Q: The target is the ribonuclease toxin immunity protein CdiI from Ralstonia solanacearum: MKGALKMDLFDAGGFRNDLDRIVKSFFNSIYDQGRFVWALKLLVKKQGCVINEDYCLFPDVEGAADPSFHFEGVMFGGPDGEVIVSEDQYDEYLNLACERYIGLCPNDFRDVGEILKGKLV

The starting nanobody is: QVQLVESGGGMVQPGGSLRLSCAASGFTFSEYFMSWVRRAPGKGPEWVSTIRPDASITNYADSVKGRFTISRDNAKNTLYLQMNSLKPEDTALYYCAAYDASINKEHWGQGTQVTVSS

Predicted structure:
């Protein structure tokens, strides 16, 4: 592990477009708050997560009165914007975030692995 | 425990204005999507407006666009609805709602009555 410096989960210099930046900013936020594992438990069950005004939401046709929750895919958002990605894109980002997280926090390898075994399809 | 208390309702003539408030407690207000929902006499609930946790995005039902403005003050745990150019069809019980994304449920307050009549 490099010194005492904290690394971002995703480097800001590597964002490919607005969608990529908004999604990775959410994962950076749960990492920066020390809540990555807690949030992962929600995300693998397709349960929404909001931390410090950044959010990842899943469709809710039956429970929400607001029709804006009646979307297809996965919503990411925060102060920098809001996007809806496909479930395939969501799965790719989640796997990438977990790989980066284990690289930075190898002591959590088993916890992350156990949580991912419960991931909904 | 989630608590939402609406206030600011009352009777007003057509064309008038009212400002509703919703005091929130028992949860981290800045981590919730907040909404106003209304129920007119003899009708089911109607979504009015939603505001994102950081207030960056607001959405409105077509029936209120241009007349109503949702806002929030995260430091005061308070949601607002500014209602201008009120019409008789805006008469309803107005509820504050907090969306709990982790369980896909809304929590509603008790409502505040708005009555628009000449």
């Amino acid at each position: 592990m490099k010194g005492a410096l904290k690394m971002d989960l995703f480097d800001a210099g590597g964002f490919r477009n607005d969608l990529d930046r908004i999604v990775k900013s959410f994962f950076n936020s749960i990492y920066d708050q020390g809540r990555f594992v807690w949030a992962l438990k929600l995300l693998v069950k397709k349960q929404g997560c909001v931390i410090n005004e950044d959010y990842c939401l899943f469709p809710d046709v039956e429970g929400a009165a607001d029709p804006s929750f009646h979307f297809e895919g996965v919503m990411f958002g925060g102060p920098d914007g809001e996007v809806i990605v496909s479930e395939d894109q969501y799965d790719e980002y989640l796997n990438l975030a977990c790989e980066r997280y284990i690289g930075l926090c190898p002591n959590d390898f088993r916890d992350v692995g156990e949580i991912l075994k419960g991931k909904l399809v | 425990q989630v608590q939402l208390v609406e206030s600011g309702g009352g009777m007003v003539q057509p064309g008038g204005s009212l400002r509703l408030s919703c005091a929130a407690s028992g949860f981290t207000f800045s981590e919730y999507f907040m909404s106003w929902v209304r129920r007119a006499p003899g009708k089911g609930p109607e979504w009015v407006s939603t505001i994102r946790p950081d207030a960056s995005i607001t959405n409105y039902a077509d029936s209120v666009k241009g007349r109503f403005t949702i806002s929030r003050d995260n430091a005061k745990n308070t949601l607002y609805l500014q209602m201008n150019s009120l019409k008789p069809e805006d008469t309803a019980l107005y509820y504050c709602a907090a969306y709990d994304a982790s369980i896909n449920k809304e929590h509603w307050g008790q409502g505040t009555q708005v009555t628009v009549s000449s």

A: Every structure and outcome here is a model's prediction, not a laboratory measurement.

Q: How does the nanobody fare with p.Ile57His in CDR2 and p.Glu106Arg in CDR3, numbering each chain sequentially?

A: It greatly underperforms the starting baseline in silico. Ile57 lies against target Glu82, while Glu106 touches target Ala64 and hydrogen-bonds to Ala65's backbone. The variant cannot be placed reliably, so neither mutation can be singled out.

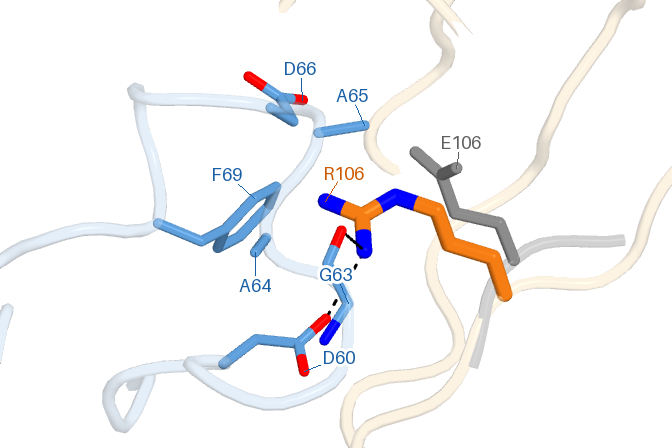
The p.Glu106Arg site is shown with the old side chain gray, the new one orange, and target residues, including Ala64 and Ala65, blue. Throughout, dashed lines are the polar contacts of just the one model drawn; the discussion ignores those that don't recur across predictions.

Q: What about p.Pro53Gly in CDR2?

A: It underperforms by a wide margin. Proline rests against target Glu53 and Tyr55, whereas glycine makes no lasting contact, and binder Glu31 loses target Ile51. Proline's ring probably supplies both packing and loop rigidity.

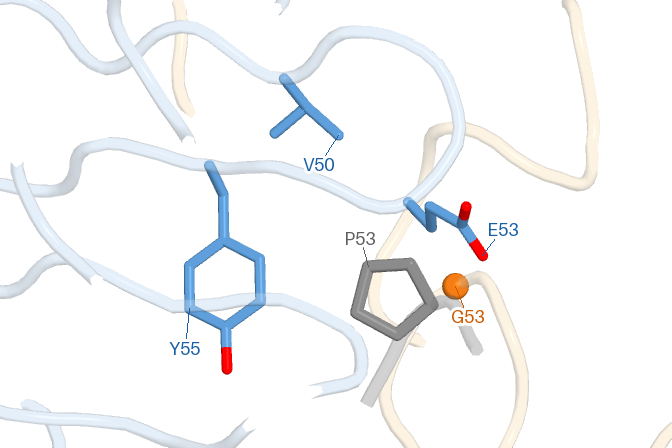
The p.Pro53Gly site appears with target Val50, Glu53 and Tyr55.

Q: And p.Tyr99Lys with p.Glu106Tyr, both in CDR3?

A: This variant underperforms severely, with no dependable pose. In the baseline, Tyr99 hydrogen-bonds to target Asp60 and packs against Ala64 and Phe69. Losing that ring could matter, as could disturbing Glu106's bond to target Ala65.

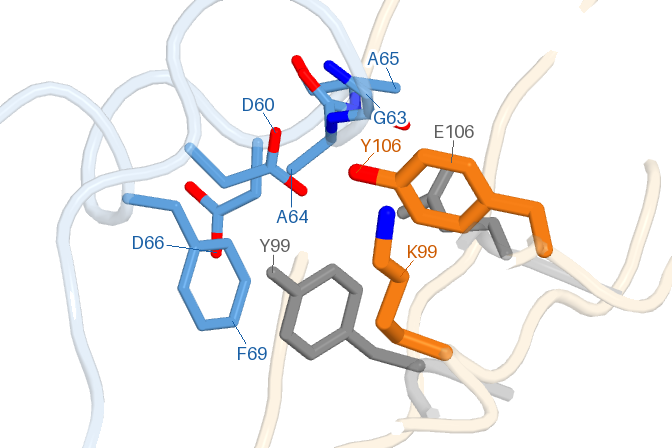
Overlaid on the earlier pose, p.Tyr99Lys and p.Glu106Tyr appear with target Asp60, Ala65 and Phe69.

Q: What comes of pairing CDR2's p.Asp54Arg with p.Tyr99Met?

A: The pair roughly ties the baseline and is not kept. Arg54 turns a like-charge encounter with target Glu53 into a salt bridge. Met99 touches target Leu57 and Phe69 but lacks the Asp60 hydrogen bond, and binder Thr50 loses packing against target Asp66. Gains and losses may cancel.

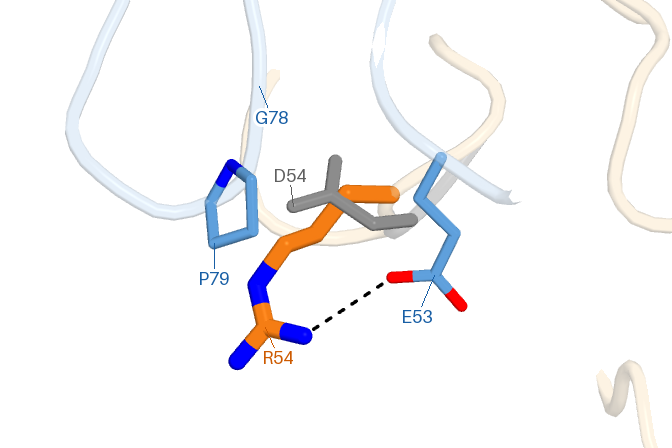
Target Glu53, Gly78 and Pro79 are drawn with p.Asp54Arg.

Q: How does p.Ala101Thr in CDR3 do?

A: It underperforms heavily in silico. Ala101 sits against target Gly48, their backbones hydrogen-bonded. Branched threonine may fit poorly there, though without a reliable pose that remains a guess.

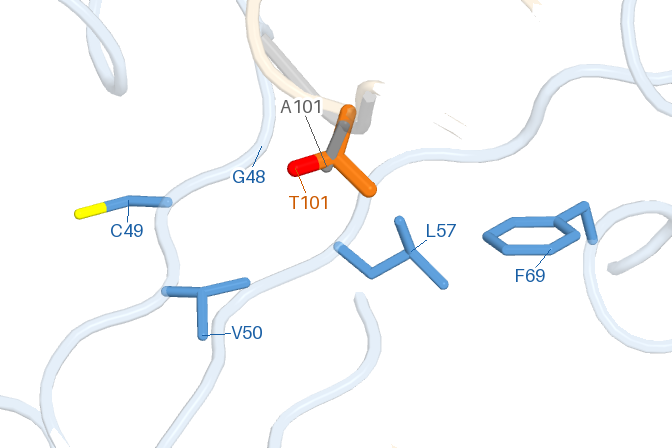
The p.Ala101Thr site is shown with target Gly48, Cys49 and Val50.

Q: And p.Asn104Gln, further along CDR3?

A: It outperforms the baseline in silico and replaces it. Glutamine retains asparagine's contact with target Asp60 and adds a hydrogen bond to Pro59's backbone, plausibly because one more methylene brings the amide within reach.

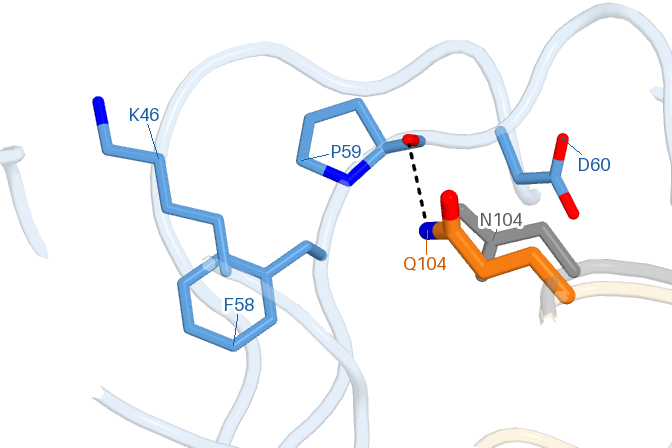
Target Pro59 and Asp60 are drawn with p.Asn104Gln.

Q: What do p.Pro53Tyr and p.Ile57Lys do together in CDR2?

A: They greatly underperform the new baseline. Tyr53 adds target Val50 to proline's contacts, and Lys57 replaces packing against target Glu82 with a salt bridge. However, Glu31 in CDR1 loses its salt bridge to target Arg35 and its contacts with Ile51 and Asn52, which may outweigh those gains.

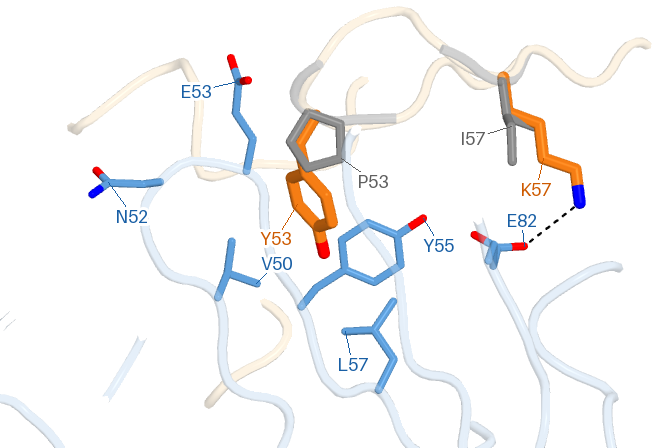
Both p.Pro53Tyr and p.Ile57Lys appear with target Val50, Tyr55 and Glu82.

Q: And p.Pro53Trp alone?

A: It also underperforms by far. Tryptophan touches target Val50 and Tyr55 but leaves Glu53. Binder Arg52 and Tyr99 gain contacts with target Tyr55 and Gly63 respectively, yet Glu31 loses target Arg35, Val50 and Ile51. Bulk here seems to unseat CDR1.

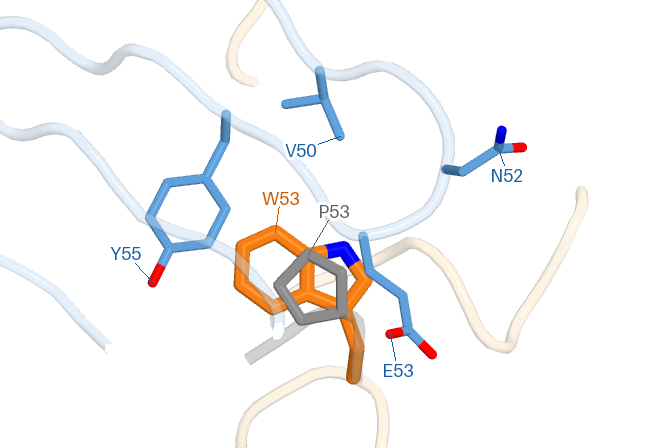
The p.Pro53Trp site appears with target Val50, Glu53 and Tyr55.

Q: What happens with p.Thr50Val in CDR2?

A: The variant underperforms in silico. Similarly shaped valine still touches target Asp66 but has no hydroxyl to hydrogen-bond with it, suggesting that this bond matters. Binder Tyr99 also loses target Ala64, and Glu106 its bond to target Ala65.

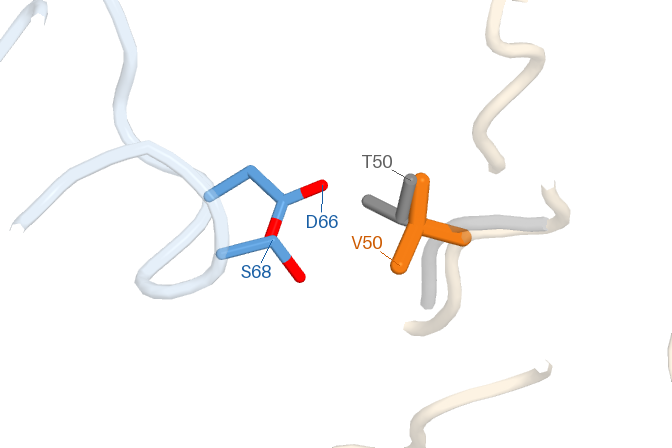
Target Asp66 and Ser68 are drawn with p.Thr50Val.

Q: How about p.Gln104Arg in CDR3?

A: It comes out about level, so glutamine stays. Arginine keeps the contacts with target Pro59 and Asp60, adding a salt bridge to Asp60, a bond to Lys46's backbone and packing against Gln47. These extra contacts do not explain the tie.

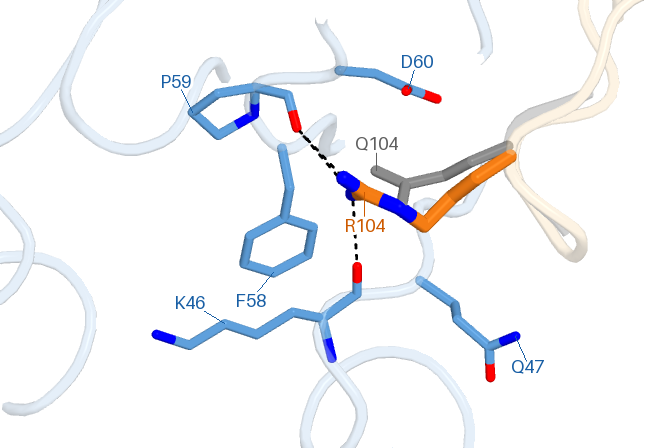
The p.Gln104Arg site is shown with target Lys46, Gln47, Pro59 and Asp60.

Q: And p.Tyr99Asp with p.Lys105Gln in the same loop?

A: The pair underperforms drastically and has no trustworthy pose. Lys105 only grazes target Gly63 in the baseline. Asp99 would remove the ring lying against target Phe69 and put negative charge near Asp60, a plausible cause that this pairing cannot isolate.

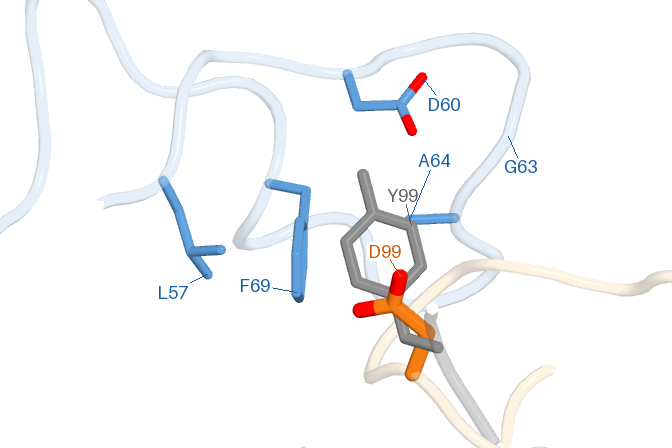
Overlaid on the earlier pose, p.Tyr99Asp appears with target Asp60, Ala64 and Phe69.

Q: What of p.Ser102Ala with p.Ile103Leu, also in CDR3?

A: This variant outperforms in silico and becomes the baseline. Ala102 gives up serine's contact with target Leu42 but keeps its own backbone bonded to target Gln47. Ile103 only brushes that glutamine, and Leu103 has no consistent partner. Binder Gln104 gains a bond to target Phe58's backbone, so the loop may settle more favorably.

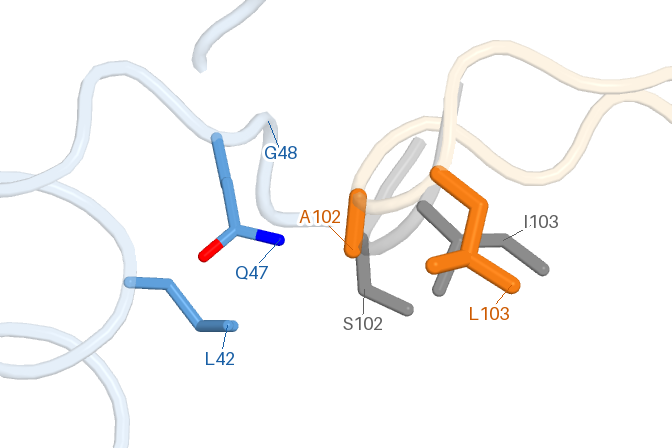
Both p.Ser102Ala and p.Ile103Leu appear with target Leu42, Gln47 and Gly48.

Q: How do p.Asp54Ser and p.Ala55Gly fare in CDR2?

A: Together they outperform the baseline, and both carry forward. Ser54 preserves packing against target Glu53 and Pro79 without aspartate's like charge. Neither residue at 55 holds a contact, but binder Ser56 now reaches target Pro79. Reduced repulsion, added flexibility or both could be responsible.

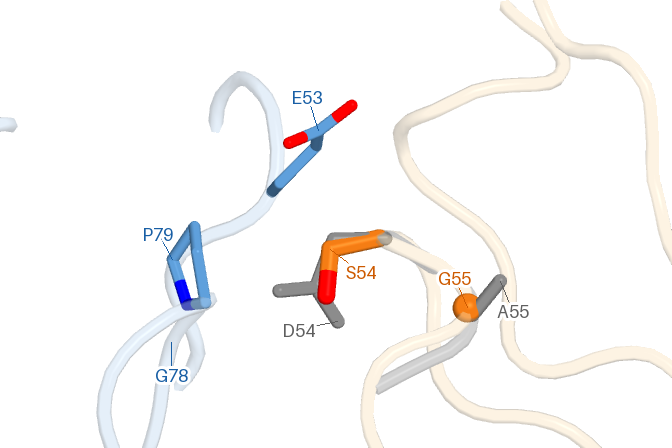
Target Glu53, Gly78 and Pro79 are drawn with p.Asp54Ser and p.Ala55Gly.

Q: What about p.Ala101Pro with p.Glu106Asp in CDR3?

A: In silico, it underperforms. Pro101 keeps the bond to target Gly48 and adds Cys49 and Leu57 contacts. Asp106 still bonds to target Ala65, trading Ala64 packing for a backbone bond to Gly63. The cost may lie elsewhere: binder Glu31 loses target Ile51 and Asn52, and binder Asn59 its bond to target Ser68.

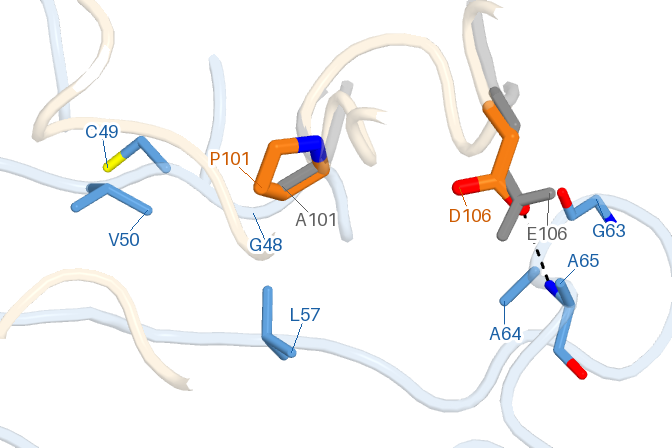
Both p.Ala101Pro and p.Glu106Asp appear with target Gly48, Leu57, Gly63 and Ala65.

Q: And p.Ala101Pro with p.Tyr99Arg instead?

A: That underperforms too. Pro101 retains target Gly48 and adds Val50. Arg99 forms a salt bridge with target Asp60 and keeps Phe69 but loses Ala64, while binder Glu106 loses its bond to target Ala65. Proline never appears alone, so its share is unclear.

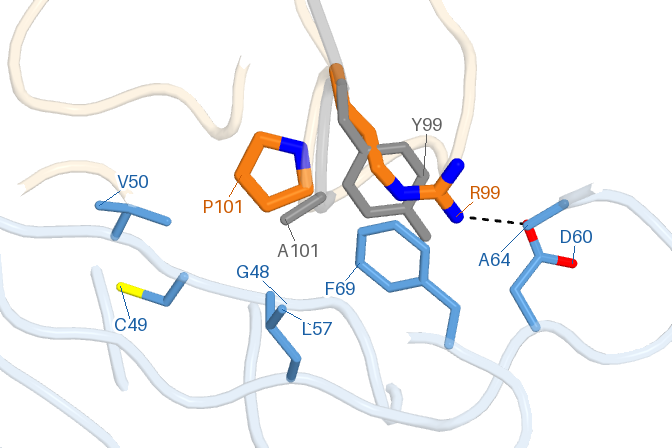
Target Gly48, Val50, Asp60 and Phe69 are drawn with p.Tyr99Arg and p.Ala101Pro.

Q: How does p.Pro53Met with p.Asn59Ser in CDR2 compare?

A: It underperforms the baseline. Met53 keeps proline's partners, and Ser59 bonds to target Asp66 instead of Ser68. Binder Ser56 and Ile57 gain contacts with target Pro79 and Gly81, but Glu31 loses target Arg35 and Ile51, and Thr50 its packing against target Asp66. Those losses may dominate.

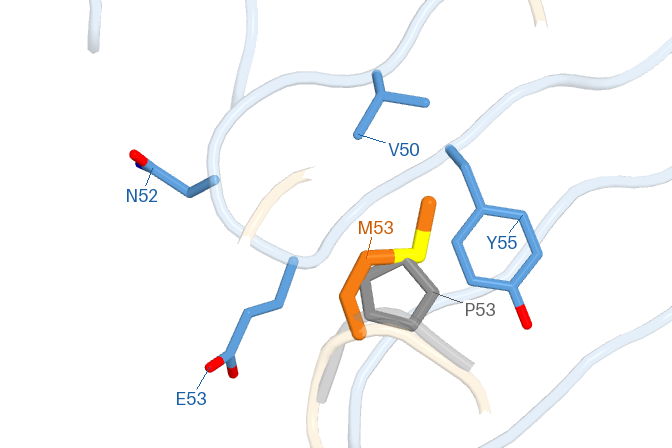
The p.Pro53Met site appears with target Val50, Glu53 and Tyr55.

Q: Which design is best overall?

A: The one carrying p.Asp54Ser, p.Ala55Gly, p.Ser102Ala, p.Ile103Leu and p.Asn104Gln far outperforms the start in silico, with a confidently predicted interface: QVQLVESGGGMVQPGGSLRLSCAASGFTFSEYFMSWVRRAPGKGPEWVSTIRPSGSITNYADSVKGRFTISRDNAKNTLYLQMNSLKPEDTALYYCAAYDAALQKEHWGQGTQVTVSS

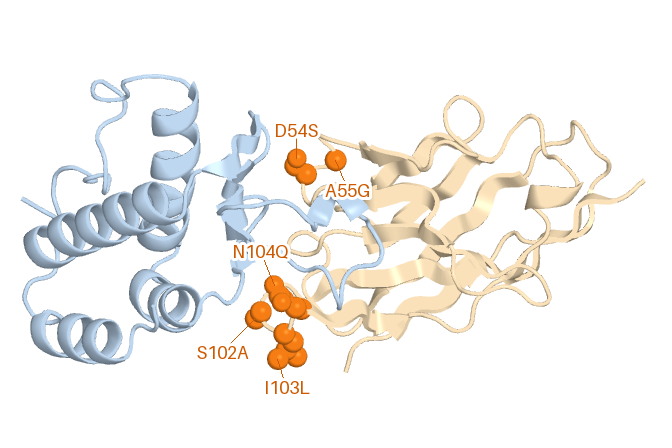
The whole final complex shows the target in pale blue and the binder in pale orange, with mutated side chains as orange spheres.

Q: So what does this target want from a binder?

A: The predictions favor neutral hydrogen-bonding side chains at several acidic sites: Thr50 at target Asp66, and Tyr99 and Gln104 around target Asp60, with position 104 long enough to reach the target's backbone. They favor compact Pro53, since every variant replacing it disturbs Glu31, the partner of target Arg35 and Ile51. They also favor small Ala101 against target Gly48, Glu106 by target Ala65, and the binder pairs Ser54 with Gly55 and Ala102 with Leu103.

The binder's aromatic Phe33 and Trp47, and Arg52's salt bridge to target Glu82, also carry the modelled interface, though no variant tests them. The predictions argue against glycine or bulk at 53, valine at 50, threonine at 101 and probably acids facing acids. New local contacts seem a poor trade for losing Glu31's.